# Substitutions in a minibinder against a YopX domain protein

The target is a YopX protein domain-containing protein from Bacillaceae.

Target sequence: MTNYWAMKTFKDWAEEFITRKEIGLDEEGVDADYLGYDKSSLPLDNTRILRRFDQFCKWASVGDYVLVGTGQTTKFNAKLVGVITGDYHFDASRQSYRHIRKIEVLKVYDEPVEIEKWGQIQRIELVGHQDFIETLIEC

Starting binder sequence: MLTNEEFDILIYSLQDIKDKILIDVVEENGDGEEYEVDDYDYFSDDVLEIVEVIYNIIDILMELKRQ

Computed backbone of the complex, before any changes:
């Protein structure tokens, strides 16, 4: 079953995603391959950060769709739609984000598309509105 | 066990409720406030507790739907 994900990121990271054909995350305290951590040894007491990395590294599968946007929690400005093509990996040499999934970029919005009535505080979350995302791809 | 349609109705309804909760808070505070992506400190603990429960339920429903 194919899942649909929505990511919110910084404007400069979204441009880097397009250029490098990837998506990424970073977090202080998660300084190595996330799947290799013993979770009891992570310096994080924050279940929100653990959920974020579980979703990005484990639950998002190759073949899943991702809608990437920017903006505040209630202002989602869609920038790209992609398909995840690569397994999660950590790249310590990166200056921006170090936790990476390769994607195929399906659509880039030269003018970001503002999505109304969207409330997203999580950096990545599952989307139950897959018909809506499919419509955005077709636009 | 629920049908795929029943799972979707529940998931969409919960997402709409979560969206409205977050939107209502931001509208009360005013459009000009700037907050970063994943800025949990912008929202009160009461709001975040409700939103986190909704996210957890959505995750469970999506997992059950996949079986």

All structures and binding effects described here were predicted by computation, and none was measured.

## Y55->Q

Binder Y55, in helix 2, lay against target I121, Q122 and E125 and hydrogen-bonded to E125. My guess from the prediction was that Y55->Q weakened binding, so the starting design stayed. The glutamine touched target R51 and hydrogen-bonded to Q122 but lost I121 and E125. Tyrosine probably suited this site because it offered both a broad ring and a hydroxyl within reach of the carboxylate.

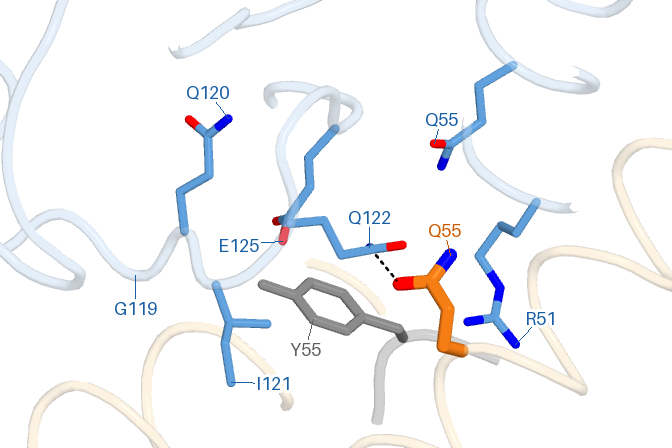
Y55->Q near target R51, I121, Q122 and E125, with the old side chain gray, the new one orange and target residues blue. Each close-up shows one of several predicted models, with close polar atoms joined by dashes; some don't hold up in repeat predictions, and the text doesn't count them.

## Q15->I/Y55->K/D59->K

Binder Q15, in helix 1, hydrogen-bonded to the backbone of target L126 and G128. In helix 2, Y55 held its original site and D59 paired with target R51. With Q15->I/Y55->K/D59->K, the modelled binder gripped the target less well than the start, and the set was dropped. I15 kept only nonpolar contact with L126 and G128. Both lysines found salt bridges, K55 with target E125 and K59 with D54, but these apparently could not make up for losses that included the ring against I121.

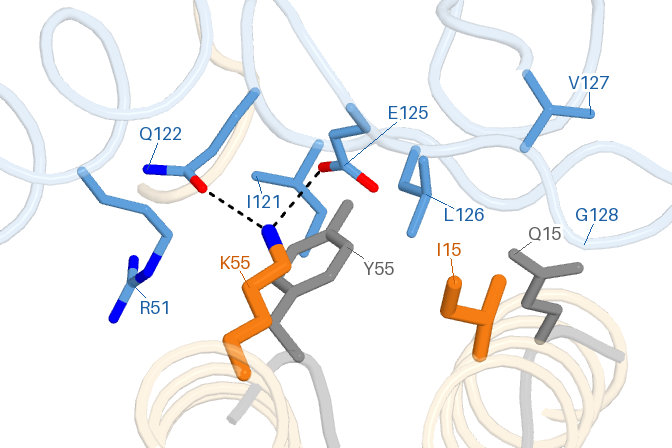
Y55->K and Q15->I with target R51, I121, Q122, E125, L126 and G128.

## D19->N

Binder D19, in helix 1, rested on target W118 and G119 and hydrogen-bonded to the G119 backbone. In the model, D19->N appeared to leave the binder better at binding, and this became the best design so far. Asparagine kept the W118 contact and the hydrogen bond and added nothing, so the contacts did not explain the gain. A neutral amide may simply have been cheaper to shield from water.

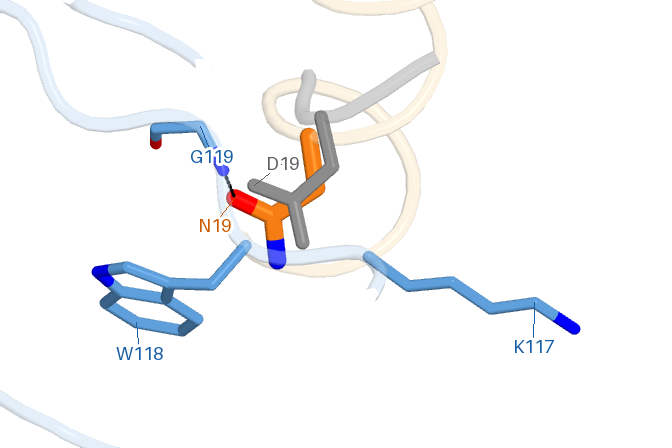
D19->N beside target K117, W118 and G119.

## L22->Y/V37->A/Y55->H

Binder L22, in helix 1, touched target G119, V37 in the loop met K8, F10 and R123, and Y55 still bonded to E125. Once L22->Y/V37->A/Y55->H was made, the predicted interaction was badly undermined, and I set the design aside. Y22 reached further, to target T73, T74 and I121, but A37 had no lasting contact and H55 lost I121 and E125. Those two losses plausibly outweighed the extra surface at 22.

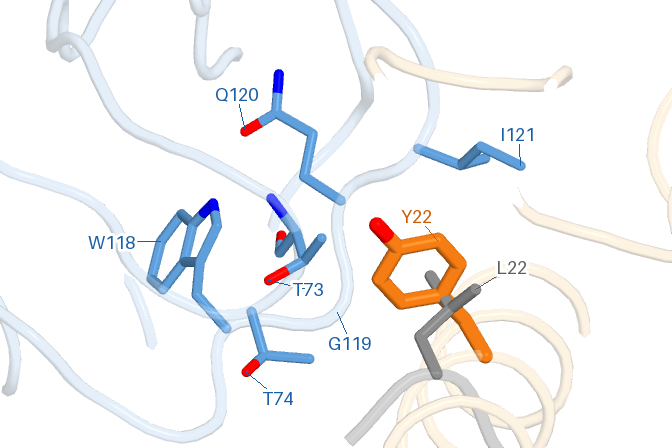
L22->Y among target T73, T74, G119 and I121.

## Q15->V/V37->L/R66->H

Binder Q15 bonded to the backbone of target L126 and G128, V37 sat against K8, F10 and R123, and R66 in helix 2 lay on W59. The model returned improved binding for Q15->V/V37->L/R66->H, and all three were carried forward with N19. V15 traded the hydrogen bonds for nonpolar contact with L126, L37 added target T9, and H66 stayed on W59. Binder D8 and Y12 also gained contacts with target M1, N3 and L126, while N19 lost its hold. Better packing may have helped, but no single substitution could be credited.

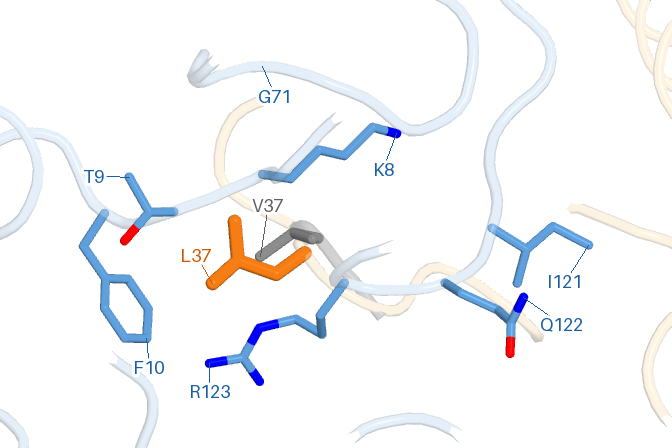
V37->L against target K8, T9, F10 and R123.

## I23->M/D31->S/E63->R

Binder I23, in helix 1, touched target K117, and loop residue D31 paired with K75. E63, in helix 2, lay on target W59 between an attractive K58 and a repulsive D54. With I23->M/D31->S/E63->R, the predicted grip was about the same, and the set was not kept. M23 shifted to W118, S31 let go of the target, and R63 retained only W59. Two salt bridges vanished without net cost, perhaps partly offset by ending the repulsion.

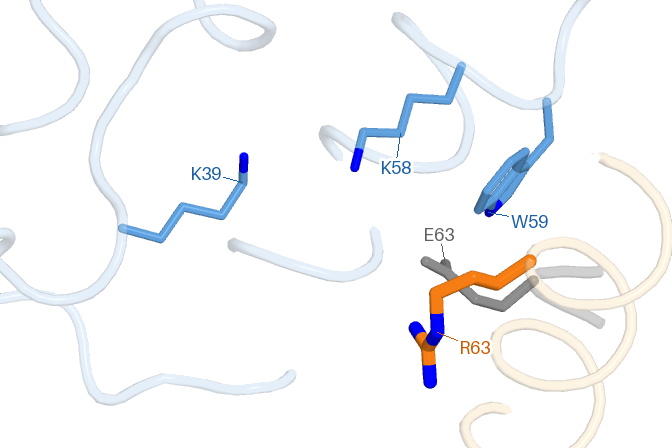
E63->R near target K58 and W59.

## E34->Q

Binder E34, in the loop, only grazed target Q72. My reading of the prediction was that E34->Q left binding essentially unchanged, so E34 stayed. Yet the glutamine lay along target Q72, T73 and T74 and hydrogen-bonded to both threonines. Such bonds may merely have replaced bonds to water.

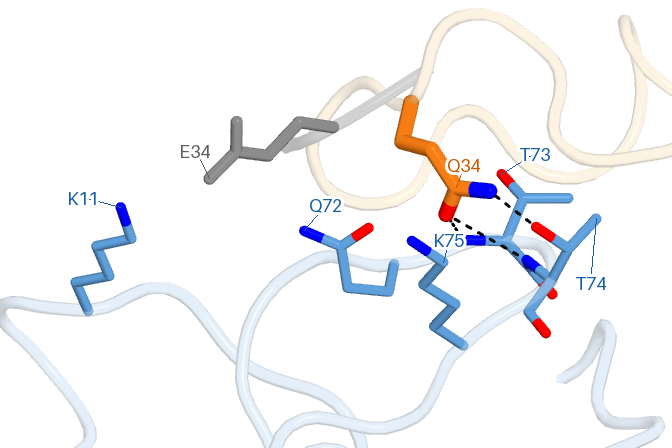
E34->Q alongside target Q72, T73 and T74.

## K18->E/D31->A/Y55->F

Binder K18, in helix 1, bonded to the target G119 backbone and formed a salt bridge with E125. D31 paired with target K75, and the Y55 hydroxyl also engaged E125. In the model, K18->E/D31->A/Y55->F left the binder far worse at binding, and it was discarded. No reliable placement on the target emerged, so there were no new contacts to read. I suspected E125, since this design stripped it of two partners and put a negative charge in place of one, whereas losing D31 had been tolerated before.

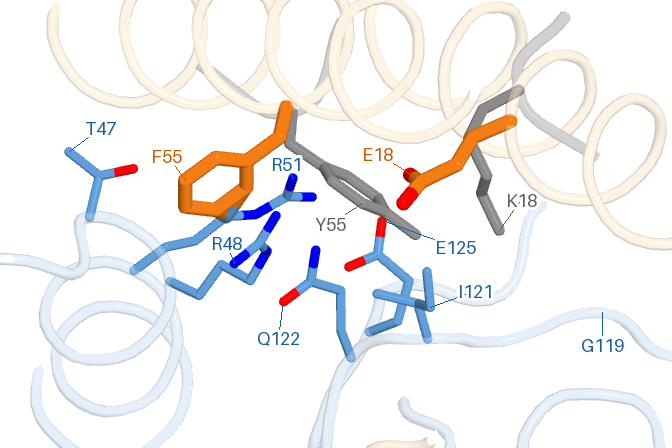
Y55->F and K18->E with target R51, G119, I121, Q122 and E125.

## Y12->S/V15->Y/Y40->E

Binder Y12, in helix 1, hydrogen-bonded to target N3 and covered L126 and G128. V15 also touched L126, and loop residue Y40 lay on target R48 and I121. Once Y12->S/V15->Y/Y40->E was made, the computed interaction was severely weakened, and the best design so far stood. S12 kept only G128, Y15 touched E125 and L126, and E40 paired with R48 but left I121. The new ring and salt bridge seemed poor compensation for two well-seated tyrosines.

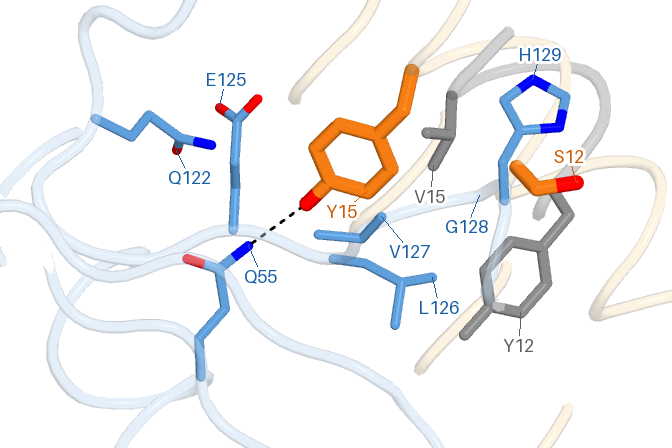
Y12->S and V15->Y near target E125, L126, V127 and G128.

## E63->D

Binder E63 touched target W59, paired with K58 and sat close to the like-charged D54. The model gave roughly unaltered binding for E63->D, which was not adopted. The shorter aspartate kept W59 and lost both charge interactions. As with arginine here, the attraction and repulsion may have cancelled, or both may have been weak.

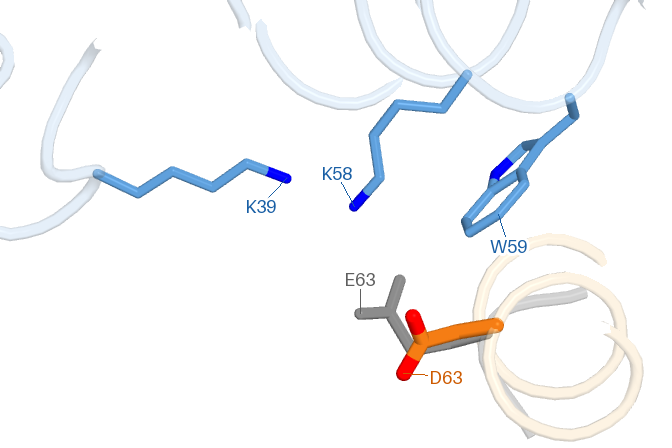
E63->D beside target K58 and W59.

## Y12->W/Y40->F/E52->D

Binder Y12 engaged target N3, L126 and G128, and Y40 covered R48 and I121. E52, in helix 2, lay against target R48 and formed salt bridges with it and R51. With Y12->W/Y40->F/E52->D, the binder was predicted to grip far worse, and the set was dropped. F40 kept both neighbours and D52 both salt bridges, though it lost the packing against R48. W12 merely brushed target H129, and binder V15 lost L126. Position 12 was the likeliest cause, with tryptophan apparently unable to sit where tyrosine had.

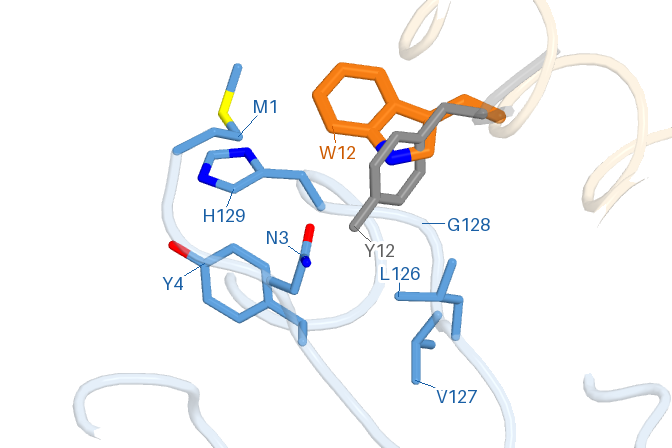
Y12->W with target N3, L126, G128 and H129.

## L37->K

Binder L37 lay against target K8, T9, F10 and R123. From the prediction, I judged that L37->K made no real difference to binding, and leucine stayed. The lysine kept only a glancing contact with R123. This patch therefore seemed to contribute little, which cautioned against crediting L37 for the earlier gain or blaming A37 for the earlier loss.

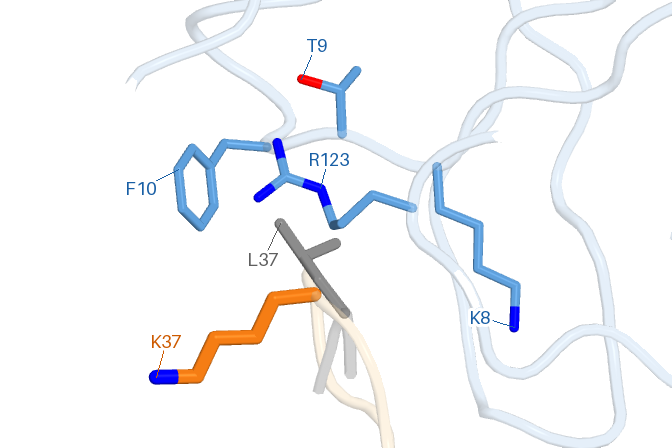
L37->K near target K8, T9, F10 and R123.

## N19->K/E36->T/H66->W

Binder N19 now only skimmed target G119 and D131, loop residue E36 grazed G71, and H66 rested on W59. In the model, N19->K/E36->T/H66->W left the binder no better or worse at binding, and it was not kept. K19 formed a salt bridge with target D131, T36 remained marginal, and W66 stayed on W59. Neither the added charge pair nor the larger ring showed a benefit, perhaps because both lay at the edge of the interface.

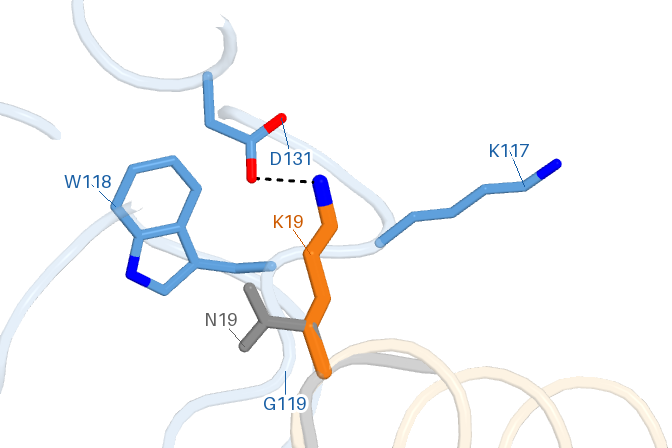
N19->K with target W118, G119 and D131.

## V26->M/E27->F/M62->G

In helix 1, binder V26 touched target T74 and E27 brushed K117, while M62 in helix 2 lay against target W5 and W59. Once V26->M/E27->F/M62->G was made, the predicted interaction was weakened, and the set was dropped. M26 and F27 found no new partners, while G62 lost W5 and nearly lost W59. Uncovering the tryptophans was the probable cost, and glycine may also have loosened the helix.

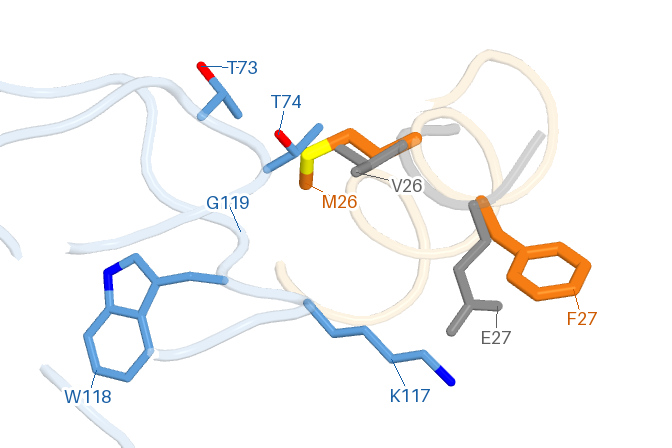
V26->M and E27->F near target T74 and K117.

## D8->Y/E34->H/Y55->H

Binder D8, in helix 1, touched target M1, E34 grazed Q72, and Y55 spanned R51, I121, Q122 and E125. The model returned impaired binding for D8->Y/E34->H/Y55->H, so the best design so far was retained. Y8 stayed on M1 and H34 hydrogen-bonded to Q72, but H55 again lost I121 and E125. That echoed the isolated glutamine substitution and pointed to position 55.

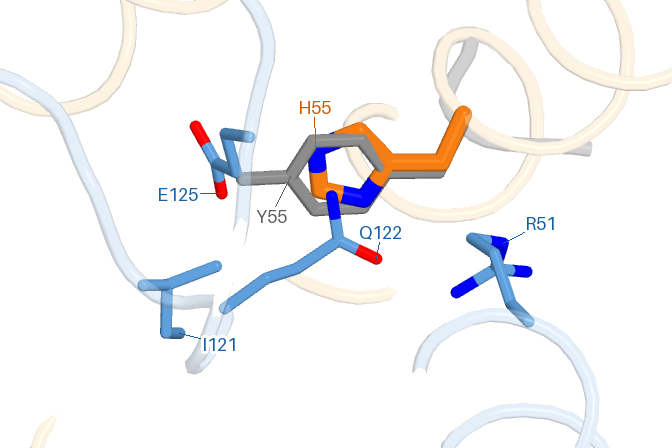
Y55->H among target R51, I121, Q122 and E125.

## Y40->W

Binder Y40 lay on target R48 and I121. With Y40->W, the modelled binder gripped about as well as before, and tyrosine stayed. Tryptophan kept both contacts and added target Q122. The site evidently had room for a larger ring, but tyrosine probably already covered the useful surface.

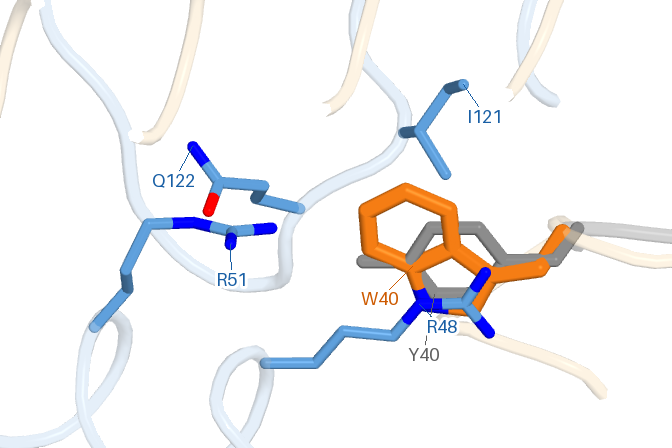
Y40->W against target R48, I121 and Q122.

## Y35->G/D39->G/N56->D

In the binder loop, Y35 only brushed target G71 and D39 hydrogen-bonded to T73. N56, in helix 2, hydrogen-bonded to target R51. My inference from the prediction was that Y35->G/D39->G/N56->D strengthened binding, and all three were kept. G35 and G39 made backbone-to-backbone hydrogen bonds with target G71 and I121, respectively, D56 formed a salt bridge with R51, and binder L48 joined the packing around I121. The glycines may have let the loop settle closer, though their effect could not be separated from that of the new charge.

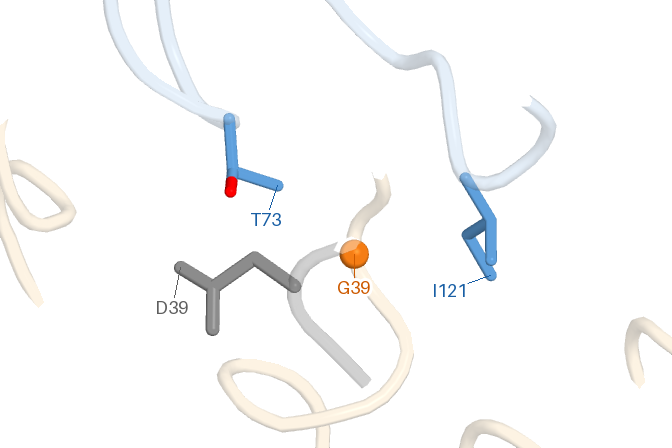
D39->G with target T73 and I121.

## The overall best design

This last design was the best overall, carrying Q15->V/D19->N/Y35->G/V37->L/D39->G/N56->D/R66->H. It was predicted to bind far better than the start, with a confidently modelled interface.

Final binder sequence: MLTNEEFDILIYSLVDIKNKILIDVVEENGDGEEGELDGYDYFSDDVLEIVEVIYDIIDILMELKHQ

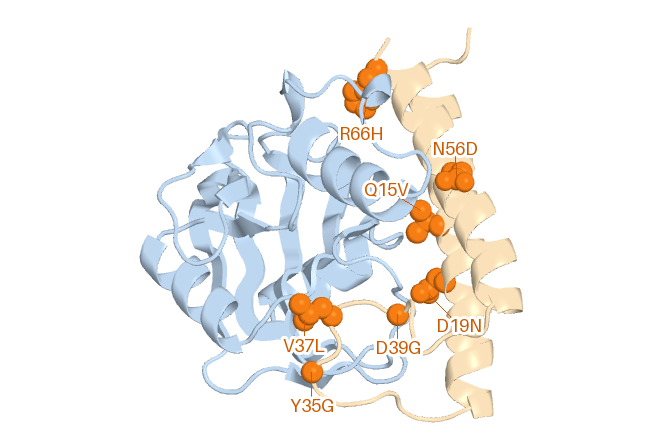
The final complex, with the target pale blue, the binder pale orange and side chains that differ from the start shown as orange spheres.

## What this target wants from a binder

The predictions favored tyrosine at binder position 55, with its ring on target I121 and Q122 and its hydroxyl on E125. Every design that replaced it fared worse. They also favored keeping K18 against E125, Y12 against target N3, L126 and G128, and a nonpolar side chain such as M62 on target W5 and W59, although that evidence came from combined substitutions.

The best model surrounded target I121 with binder L22, Y40, F43, L48 and V51, and tryptophan served as well as tyrosine at 40. Acids at binder 52 and 56 met target R48 and R51, while glycines at 35 and 39 accompanied backbone pairing with the target. A small nonpolar residue at 15 fitted against target L126, and asparagine was favored over aspartate at 19.

The predictions argued against stripping target E125 of its partners, putting serine or tryptophan at binder 12, or placing glycine at 62. Binder positions 34, 37 and 63 tolerated the single substitutions tried, and extra contacts at the rim brought little predicted benefit.